Q: The target is a molecular chaperone from Enterobacterales, possibly a single domain of it: MLRKRYLTLLALLFGSCMSHASVTLSNTRVVYHADKKESNITVRNNTASPFLVQSWVQGKDSQGTKAPFIVTPPLFRMDAGKTNALRIIYNGAPLPQDRESLFWINVKSIPSSSREDINKLQIAVNTRIKLFYRPSNLMDEPTDISKNVQWSVKNNELIVRNNSSYYISFAEVKINNKAWSEIDMLAPKSSTTFTLRNTPLKNNATVQWKYINDYGGNSQLITQKIE

The starting binder is a nanobody, numbered sequentially along its chain: QVQLQESGGGLVQPGGSLRLSCAASGFTISDTWMYWVRQAPEKGLEWVSTIAPYSTGKYYKDSVKGRFTVSRDNAKNTLYLQMNSLKPEDAAQYYCATDLEVDNDSFFYRGQGTQVTVSS

Modelled complex:
């Protein structure tokens, strides 16, 4: 049953609905520009009930290591229909300056104003979005990523290489006009390899793909030969 | 078990000073992010200050910068908030807090709070 219905109709309804964020974020990702003092996102309570909102930044692994970012306010009450700004602030701990670093912003919505809503008994919804730390010498928005992404085949293995200093989030990929969903994201200055089973590539095979830009939109379609 | 106990609140005149304390048990405060938040009826829950692990960074709400100082004493496992030049708008119940991650989730733990009243 359909999250699309919940997003469009139930933003203003009481909490009898499931499988949707209790709050919404203004962005699906955040780029933190290292030459700025902070980045911002907006949180909105689309429901008729109050929530306690908790926010934090997590490193790329899920083992609970604290990232060098703070979200302010990290905890606050949000009444029905209200909007609040979250500030993401870098604490200055050293990060690579030749490439982006990846972190995750978490925003958790906890139902409030019930005795049964104590810590362990509450059902909370967590929304996670990517946070990219972008060093100052990478201030340009990536505009033509295709020059830095290479697709090749060797020994029945597809190799995807990202020569750029940016993370690439793939929105869609097609190989020989068929959807191919084995890759989600590729770190800067890295490569990854996929075994091709039951999908041998012919000479002059092509890949068509899109990436997700800094604003959460899809790029134009990119067509490249697989070398 | 994580426990936090605030103290040091009270009645003070505008321009006065108070020092809040937060005794922590069940974890080592030097290894965590520690927070001060406050709650007044008209403003709701409000962020005040944060201190980074190993005291490598201190962060403040804009309206308290220059007046409030967060610190910790690792030997006593105690967090402090020095509040100077207090204003009527600083009156609130003050809480210290920390977060604990469980199964990729995070919960704030806070104490019962201590009341700060500013009146002429």
């Amino acid at each position: 049953m359909l999250r699309k219905r919940y997003l469009t109709l139930l933003a203003l309804l009481f909490g009898s609905c499931m499988s949707h964020a209790s709050v919404t974020l203004s962005n699906t990702r955040v780029v933190y520009h290292a030459d700025k003092k902070e980045s911002n996102i907006t949180v909105r309570n689309n429901t008729a009930s109050p929530f306690l909102v908790q926010s934090w930044v997590q490193g790329k692994d899920s083992q609970g290591t604290k990232a060098p970012f703070i979200v302010t306010p990290p905890l606050f009450r949000m009444d029905a229909g209200k909007t609040n700004a979250l500030r993401i602030i870098y604490n200055g701990a050293p990060l690579p300056q030749d490439r982006e670093s990846l972190f995750w912003i978490n925003v958790k919505s906890i139902p409030s104003s019930s005795r049964e809503d104590i810590n362990k008994l509450q059902i909370a919804v967590n929304t996670r979005i990517k946070l990219f730390y972008r060093p100052s010498n990478l201030m340009d928005e990536p505009t033509d990523i295709s020059k830095n992404v290479q697709w090749s085949v060797k020994n029945n293995e597809l190799i995807v290489r990202n020569n750029s200093s940016y993370y690439i989030s793939f929105a869609e990929v097609k190989i020989n006009n068929k959807a191919w969903s084995e890759i989600d994201m590729l770190a800067p200055k890295s490569s990854t390899t996929f075994t091709l089973r039951n999908t041998p590539l012919k000479n002059n095979a092509t890949v068509q793909w899109k990436y997700i830009n800094d604003y959460g939109g899809n790029s134009q379609l990119i067509t490249q030969k697989i070398e | 078990q994580v426990q936090l106990q605030e103290s040091g609140g009270g009645l003070v005149q505008p321009g006065g000073s108070l020092r809040l304390s937060c005794a922590a048990s069940g974890f080592t405060i030097s290894d965590t992010w520690m927070y001060w938040v406050r709650q007044a009826p008209e403003k709701g829950l409000e962020w005040v200050s944060t201190i980074a692990p190993y005291s490598t960074g201190k962060y403040y709400k804009d309206s308290v910068k220059g007046r409030f100082t967060v610190s910790r004493d690792n030997a006593k496992n105690t967090l402090y908030l020095q509040m100077n030049s207090l204003k009527p708008e600083d009156a609130a119940q003050y809480y210290c807090a920390t977060d604990l991650e469980v199964d990729n989730d995070s919960f704030f733990y806070r104490g019962q709070g201590t009341q700060v009243t500013v009146s002429s």

Where do they meet?

A: Mostly along the target's strands and adjoining loops. The binder's W33 and T50 rest against target I70, while its Y35, L45 and W47 cover the largely nonpolar stretch from T72 to L75. CDR3 reaches the target's Q54, W56, K66 and K108. All structures and outcomes are computed rather than measured, with binding changes reflecting how a model rates each predicted interface.

Q: What does D99Q/F108V, in CDR3, do in the first round?

A: It is expected to help greatly, and both mutations are carried forward. Binder D99 gives up a salt bridge with target K66, and the glutamine instead hydrogen-bonds to target Q54 and the backbone of S55. The smaller V108 keeps the phenylalanine's contact with target L75 and also meets Q54. Elsewhere, binder L45 gains a backbone hydrogen bond with target R77, and binder Y59 reaches target I89. Neither mutation can be credited alone.

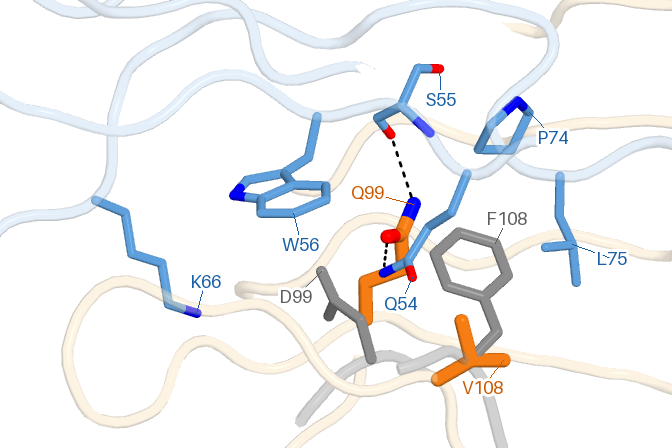
D99Q/F108V near target Q54, S55, K66 and L75, with old side chains gray, new ones orange and target residues blue. These views use one predicted model apiece and draw its polar contacts as dashes; the text counts only contacts that most of the models share.

Q: What about S106Q, in the same loop?

A: That is computed to be unfavorable, so serine stays. Glutamine keeps the backbone hydrogen bond to target Q54 and the contact with W56, but binder N104 loses its hydrogen bond to target Q58. The longer side chain may nudge the neighboring part of the loop.

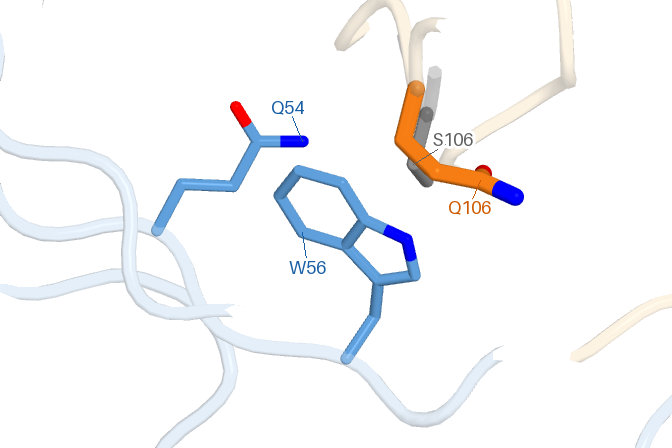
S106Q beside target Q54 and W56.

Q: How does M34T, in CDR1, fare?

A: It is expected to help and joins the best design so far. Neither residue has a steady contact with the target. Binder Q99 even loses its bond to the target's S55 backbone, and binder V108 its contact with target L75, so the contacts don't explain the gain. An indirect effect on how CDR1 sits is possible.

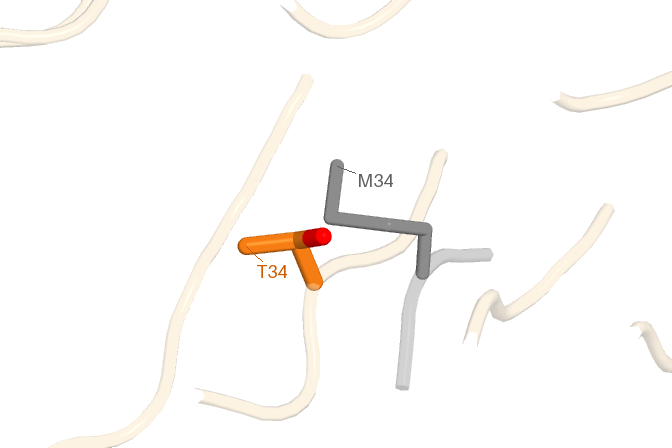
M34T, with no target residue near enough to be drawn.

Q: And Q99L, back in CDR3?

A: Leucine is expected to hurt badly and is dropped. The model can no longer place the binder reliably, so there are no new contacts to read. Glutamine both lies against target Q54 and hydrogen-bonds to it. Leucine has similar bulk but no amide, which suggests that the polar group matters.

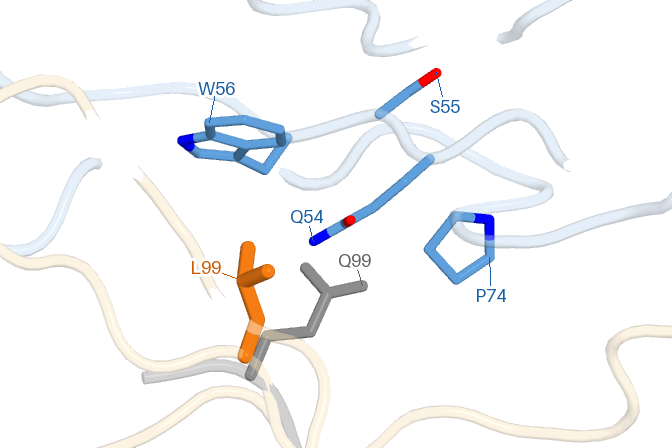
Q99L among target Q54, S55, W56 and P74.

Q: What happens with Y59I/V108L, in CDR2 and CDR3?

A: The pair is computed to be strongly unfavorable and is not kept. In the best design so far, binder Y59 lies against target I89 and binder V108 against target Q54, whereas the variant's placement is uncertain. Losing the broad aromatic ring or lengthening the side chain at 108 could spoil the fit, but this round cannot separate them.

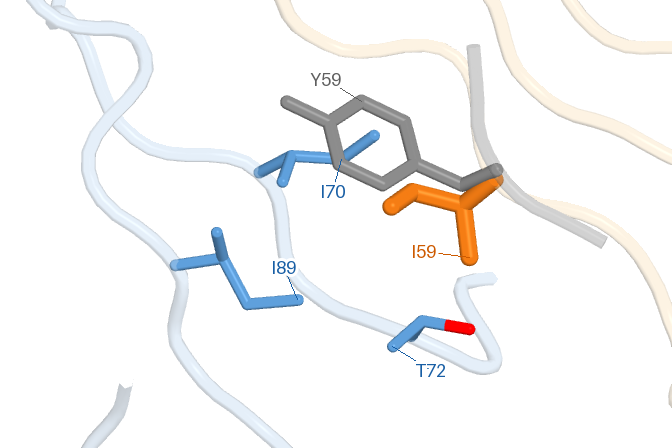
Y59I near target I70, T72 and I89.

Q: What does S106I do?

A: It is expected to hurt a great deal, and S106 remains. Isoleucine still touches target W56, but the backbone hydrogen bonds to target Q54 and K108 go, as does the bond from binder N104 to target Q58. Taken with S106Q, this suggests that the position suits a small residue, and that branching close to the backbone is especially disruptive.

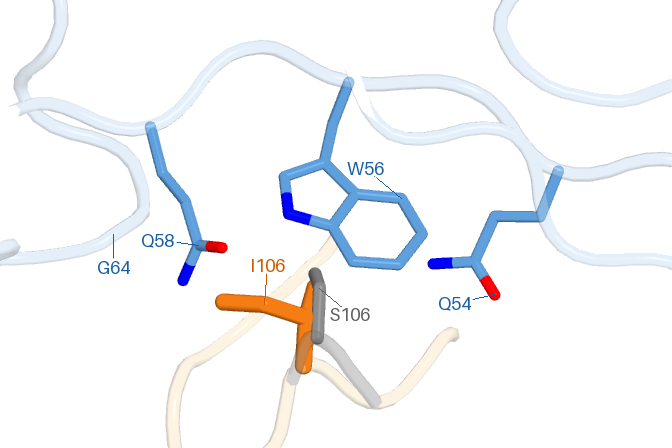
S106I with target Q54, W56, Q58 and G64.

Q: How about N104S/V108S, both in CDR3?

A: This is computed to be highly unfavorable, so both are discarded. No dependable binding arrangement emerges. Serine at 104 may be too short to reproduce the asparagine's hydrogen bond to target Q58, while serine at 108 lacks the methyl groups that valine can set against target Q54. Either or both could be responsible.

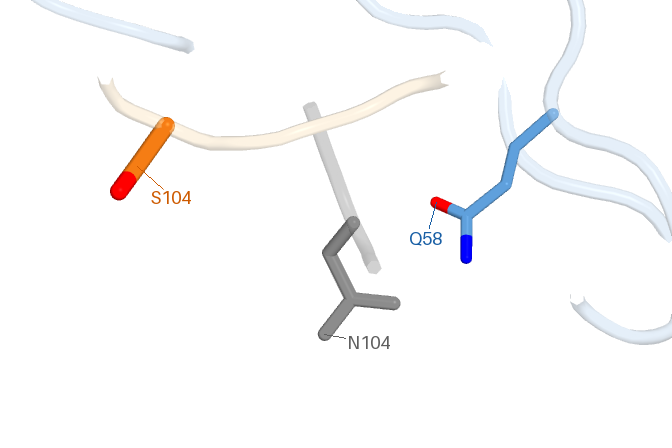
N104S near target Q58, with the variant laid onto the earlier design's pose.

Q: What comes of Q99S/V108F?

A: It is expected to hurt severely, leaving the best design so far unchanged. Serine only grazes target Q54, the phenylalanine contacts target L75 instead of Q54, and binder S106 loses its backbone hydrogen bond to Q54. The loop's retreat from that one target residue is a plausible cause, though each mutation's share is unknown.

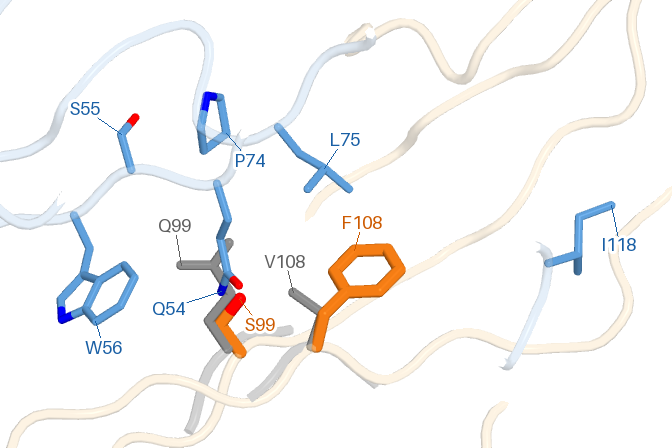
Q99S/V108F around target Q54, S55, L75 and I118.

Q: What about W33M, in CDR1?

A: Methionine is computed to be favorable and is carried forward. It keeps the tryptophan's contact with target I70 and adds P74, perhaps because a flexible nonpolar chain follows this surface better than a rigid ring. In CDR2, T50 now touches and hydrogen-bonds to target T72, and P53 meets target I70. In exchange, the framework's L45 loses target L52 and R77, and its W47 loses T72.

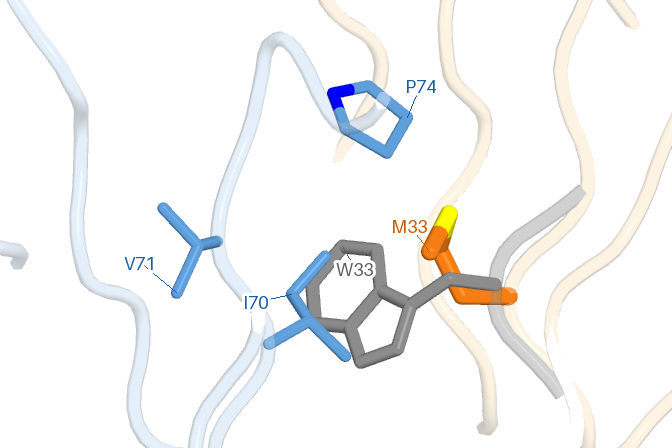
W33M near target I70, V71 and P74, with the old binder laid onto the new pose.

Q: How does D105F/V108Y, in CDR3, turn out?

A: The two together are expected to hurt greatly and are rejected. Binder D105 forms a salt bridge with target K108, whereas the uncharged phenylalanine finds no lasting partner. Binder V108, by now touching target Q54 and I118, gives way to a tyrosine that rests on L75 instead. Binder Y54 also loses target N91. The lost charge pair and the added bulk are both plausible causes.

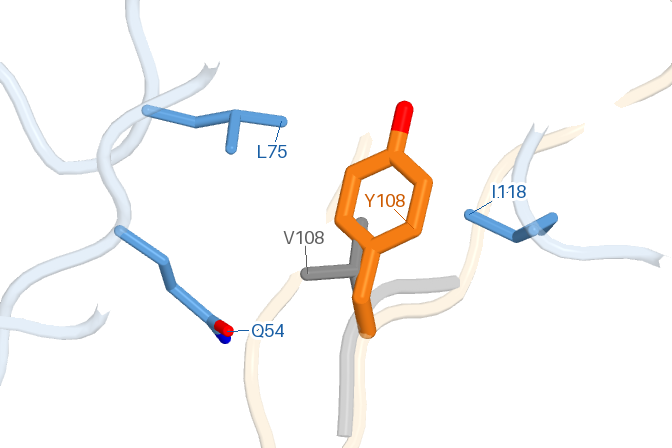
V108Y beside target Q54, L75 and I118.

Q: And Q99I?

A: Isoleucine is computed to be very unfavorable, so glutamine stays. The prediction settles on no trustworthy complex. Binder Q99 here hydrogen-bonds to target Q54 and the S55 backbone, which a hydrocarbon side chain cannot do. Like Q99L, this points to a need for hydrogen bonding.

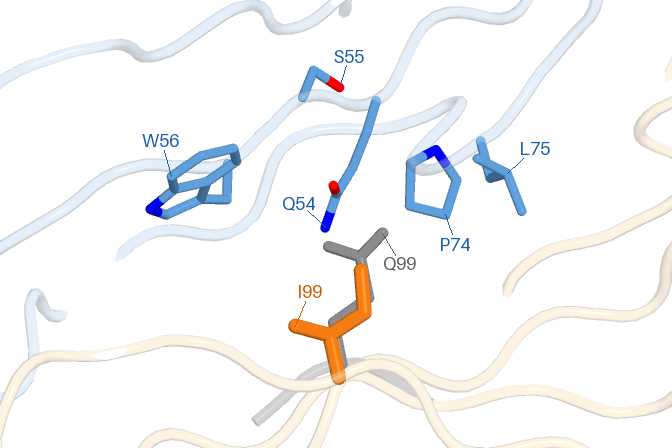
Q99I near target Q54, S55 and W56, with the variant laid onto the earlier design's pose.

Q: What does T56I do in CDR2?

A: It is expected to make little difference and is not adopted. Both residues lie against target N91, and binder L45 regains target L52. The threonine's hydroxyl appears dispensable.

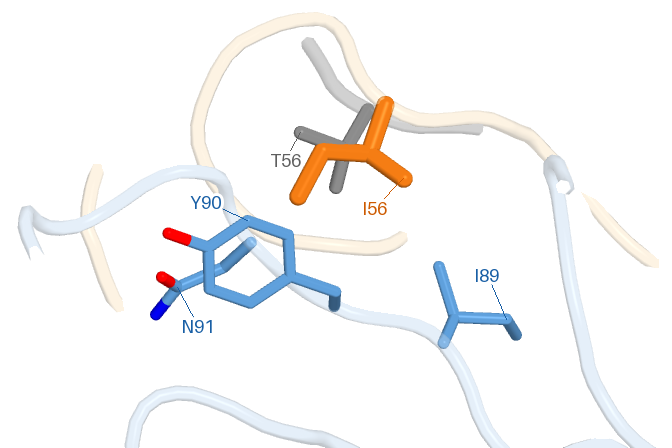
T56I beside target I89, Y90 and N91.

Q: What about F107L, in CDR3?

A: It is computed to be about neutral, and F107 is retained. Leucine gives up the ring's contact with target Q122, and binder S106 loses a hydrogen bond to target Q54. Those particular contacts seem to contribute little.

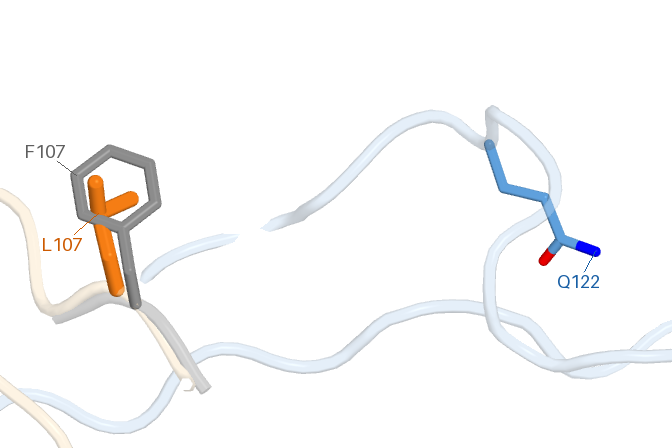
F107L near target Q122.

Q: How does M33L fare in CDR1?

A: Predicted binding is essentially unchanged, so methionine stays. Leucine covers the same target residues, I70 and P74, while binder L45 gains target I118 and binder Y54 loses target N91. Either medium-sized nonpolar side chain seems to fit.

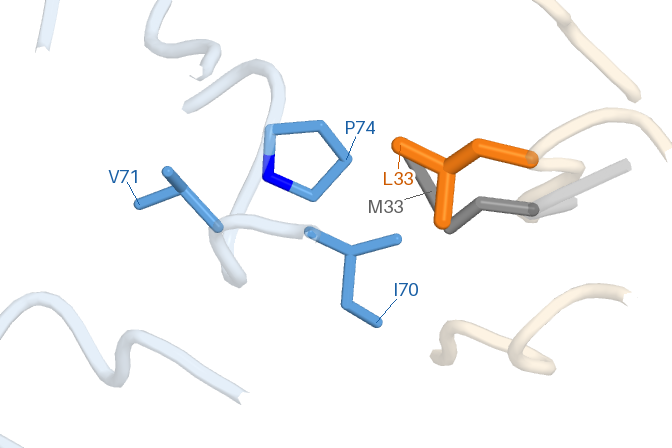
M33L against target I70, V71 and P74.

Q: And T56V, in CDR2?

A: Valine is expected neither to help nor to hurt, and T56 remains. Nearly the same shape as threonine, it keeps the contact with target N91. Binder L45 picks up target L52 and I118 without evident benefit.

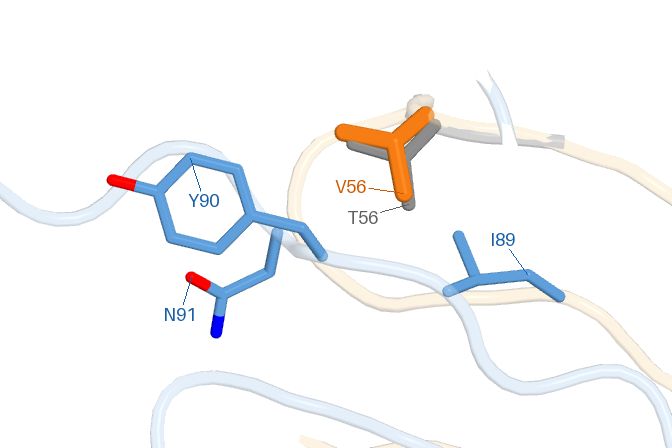
T56V beside target I89, Y90 and N91.

Q: Which design is best overall?

A: The one carrying W33M/M34T/D99Q/F108V, computed to be far more favorable than the start, with a confidently predicted interface: QVQLQESGGGLVQPGGSLRLSCAASGFTISDTMTYWVRQAPEKGLEWVSTIAPYSTGKYYKDSVKGRFTVSRDNAKNTLYLQMNSLKPEDAAQYYCATQLEVDNDSFVYRGQGTQVTVSS

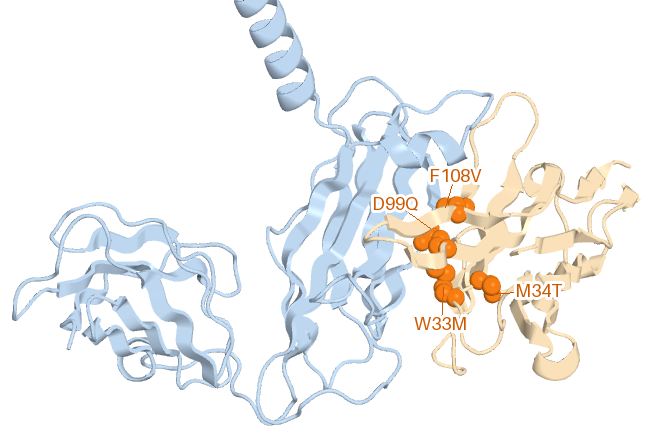
The final complex, with the target pale blue, the binder pale orange and the side chains of W33M/M34T/D99Q/F108V as orange spheres.

Q: What does this target want from a binder?

A: The predictions favor a CDR3 fitted closely around target Q54. That means glutamine at binder position 99 to hydrogen-bond with target Q54 and the S55 backbone, and a small serine at 106 beside target W56. A compact V108, a D105 paired with target K108, N104, and Y59 against target I89 also look worth keeping, though these change only in paired mutations.

Over target I70 and P74, the predictions prefer methionine or leucine at binder position 33, with binder Y35, L45 and W47 covering the target's P73 to L75. Threonine is favored at binder 34 without a steady contact, while 56 and 107 tolerate the nonpolar replacements tried. The changes to avoid are hydrocarbon side chains at 99, larger residues at 106 and, less certainly, aromatic rings at 108.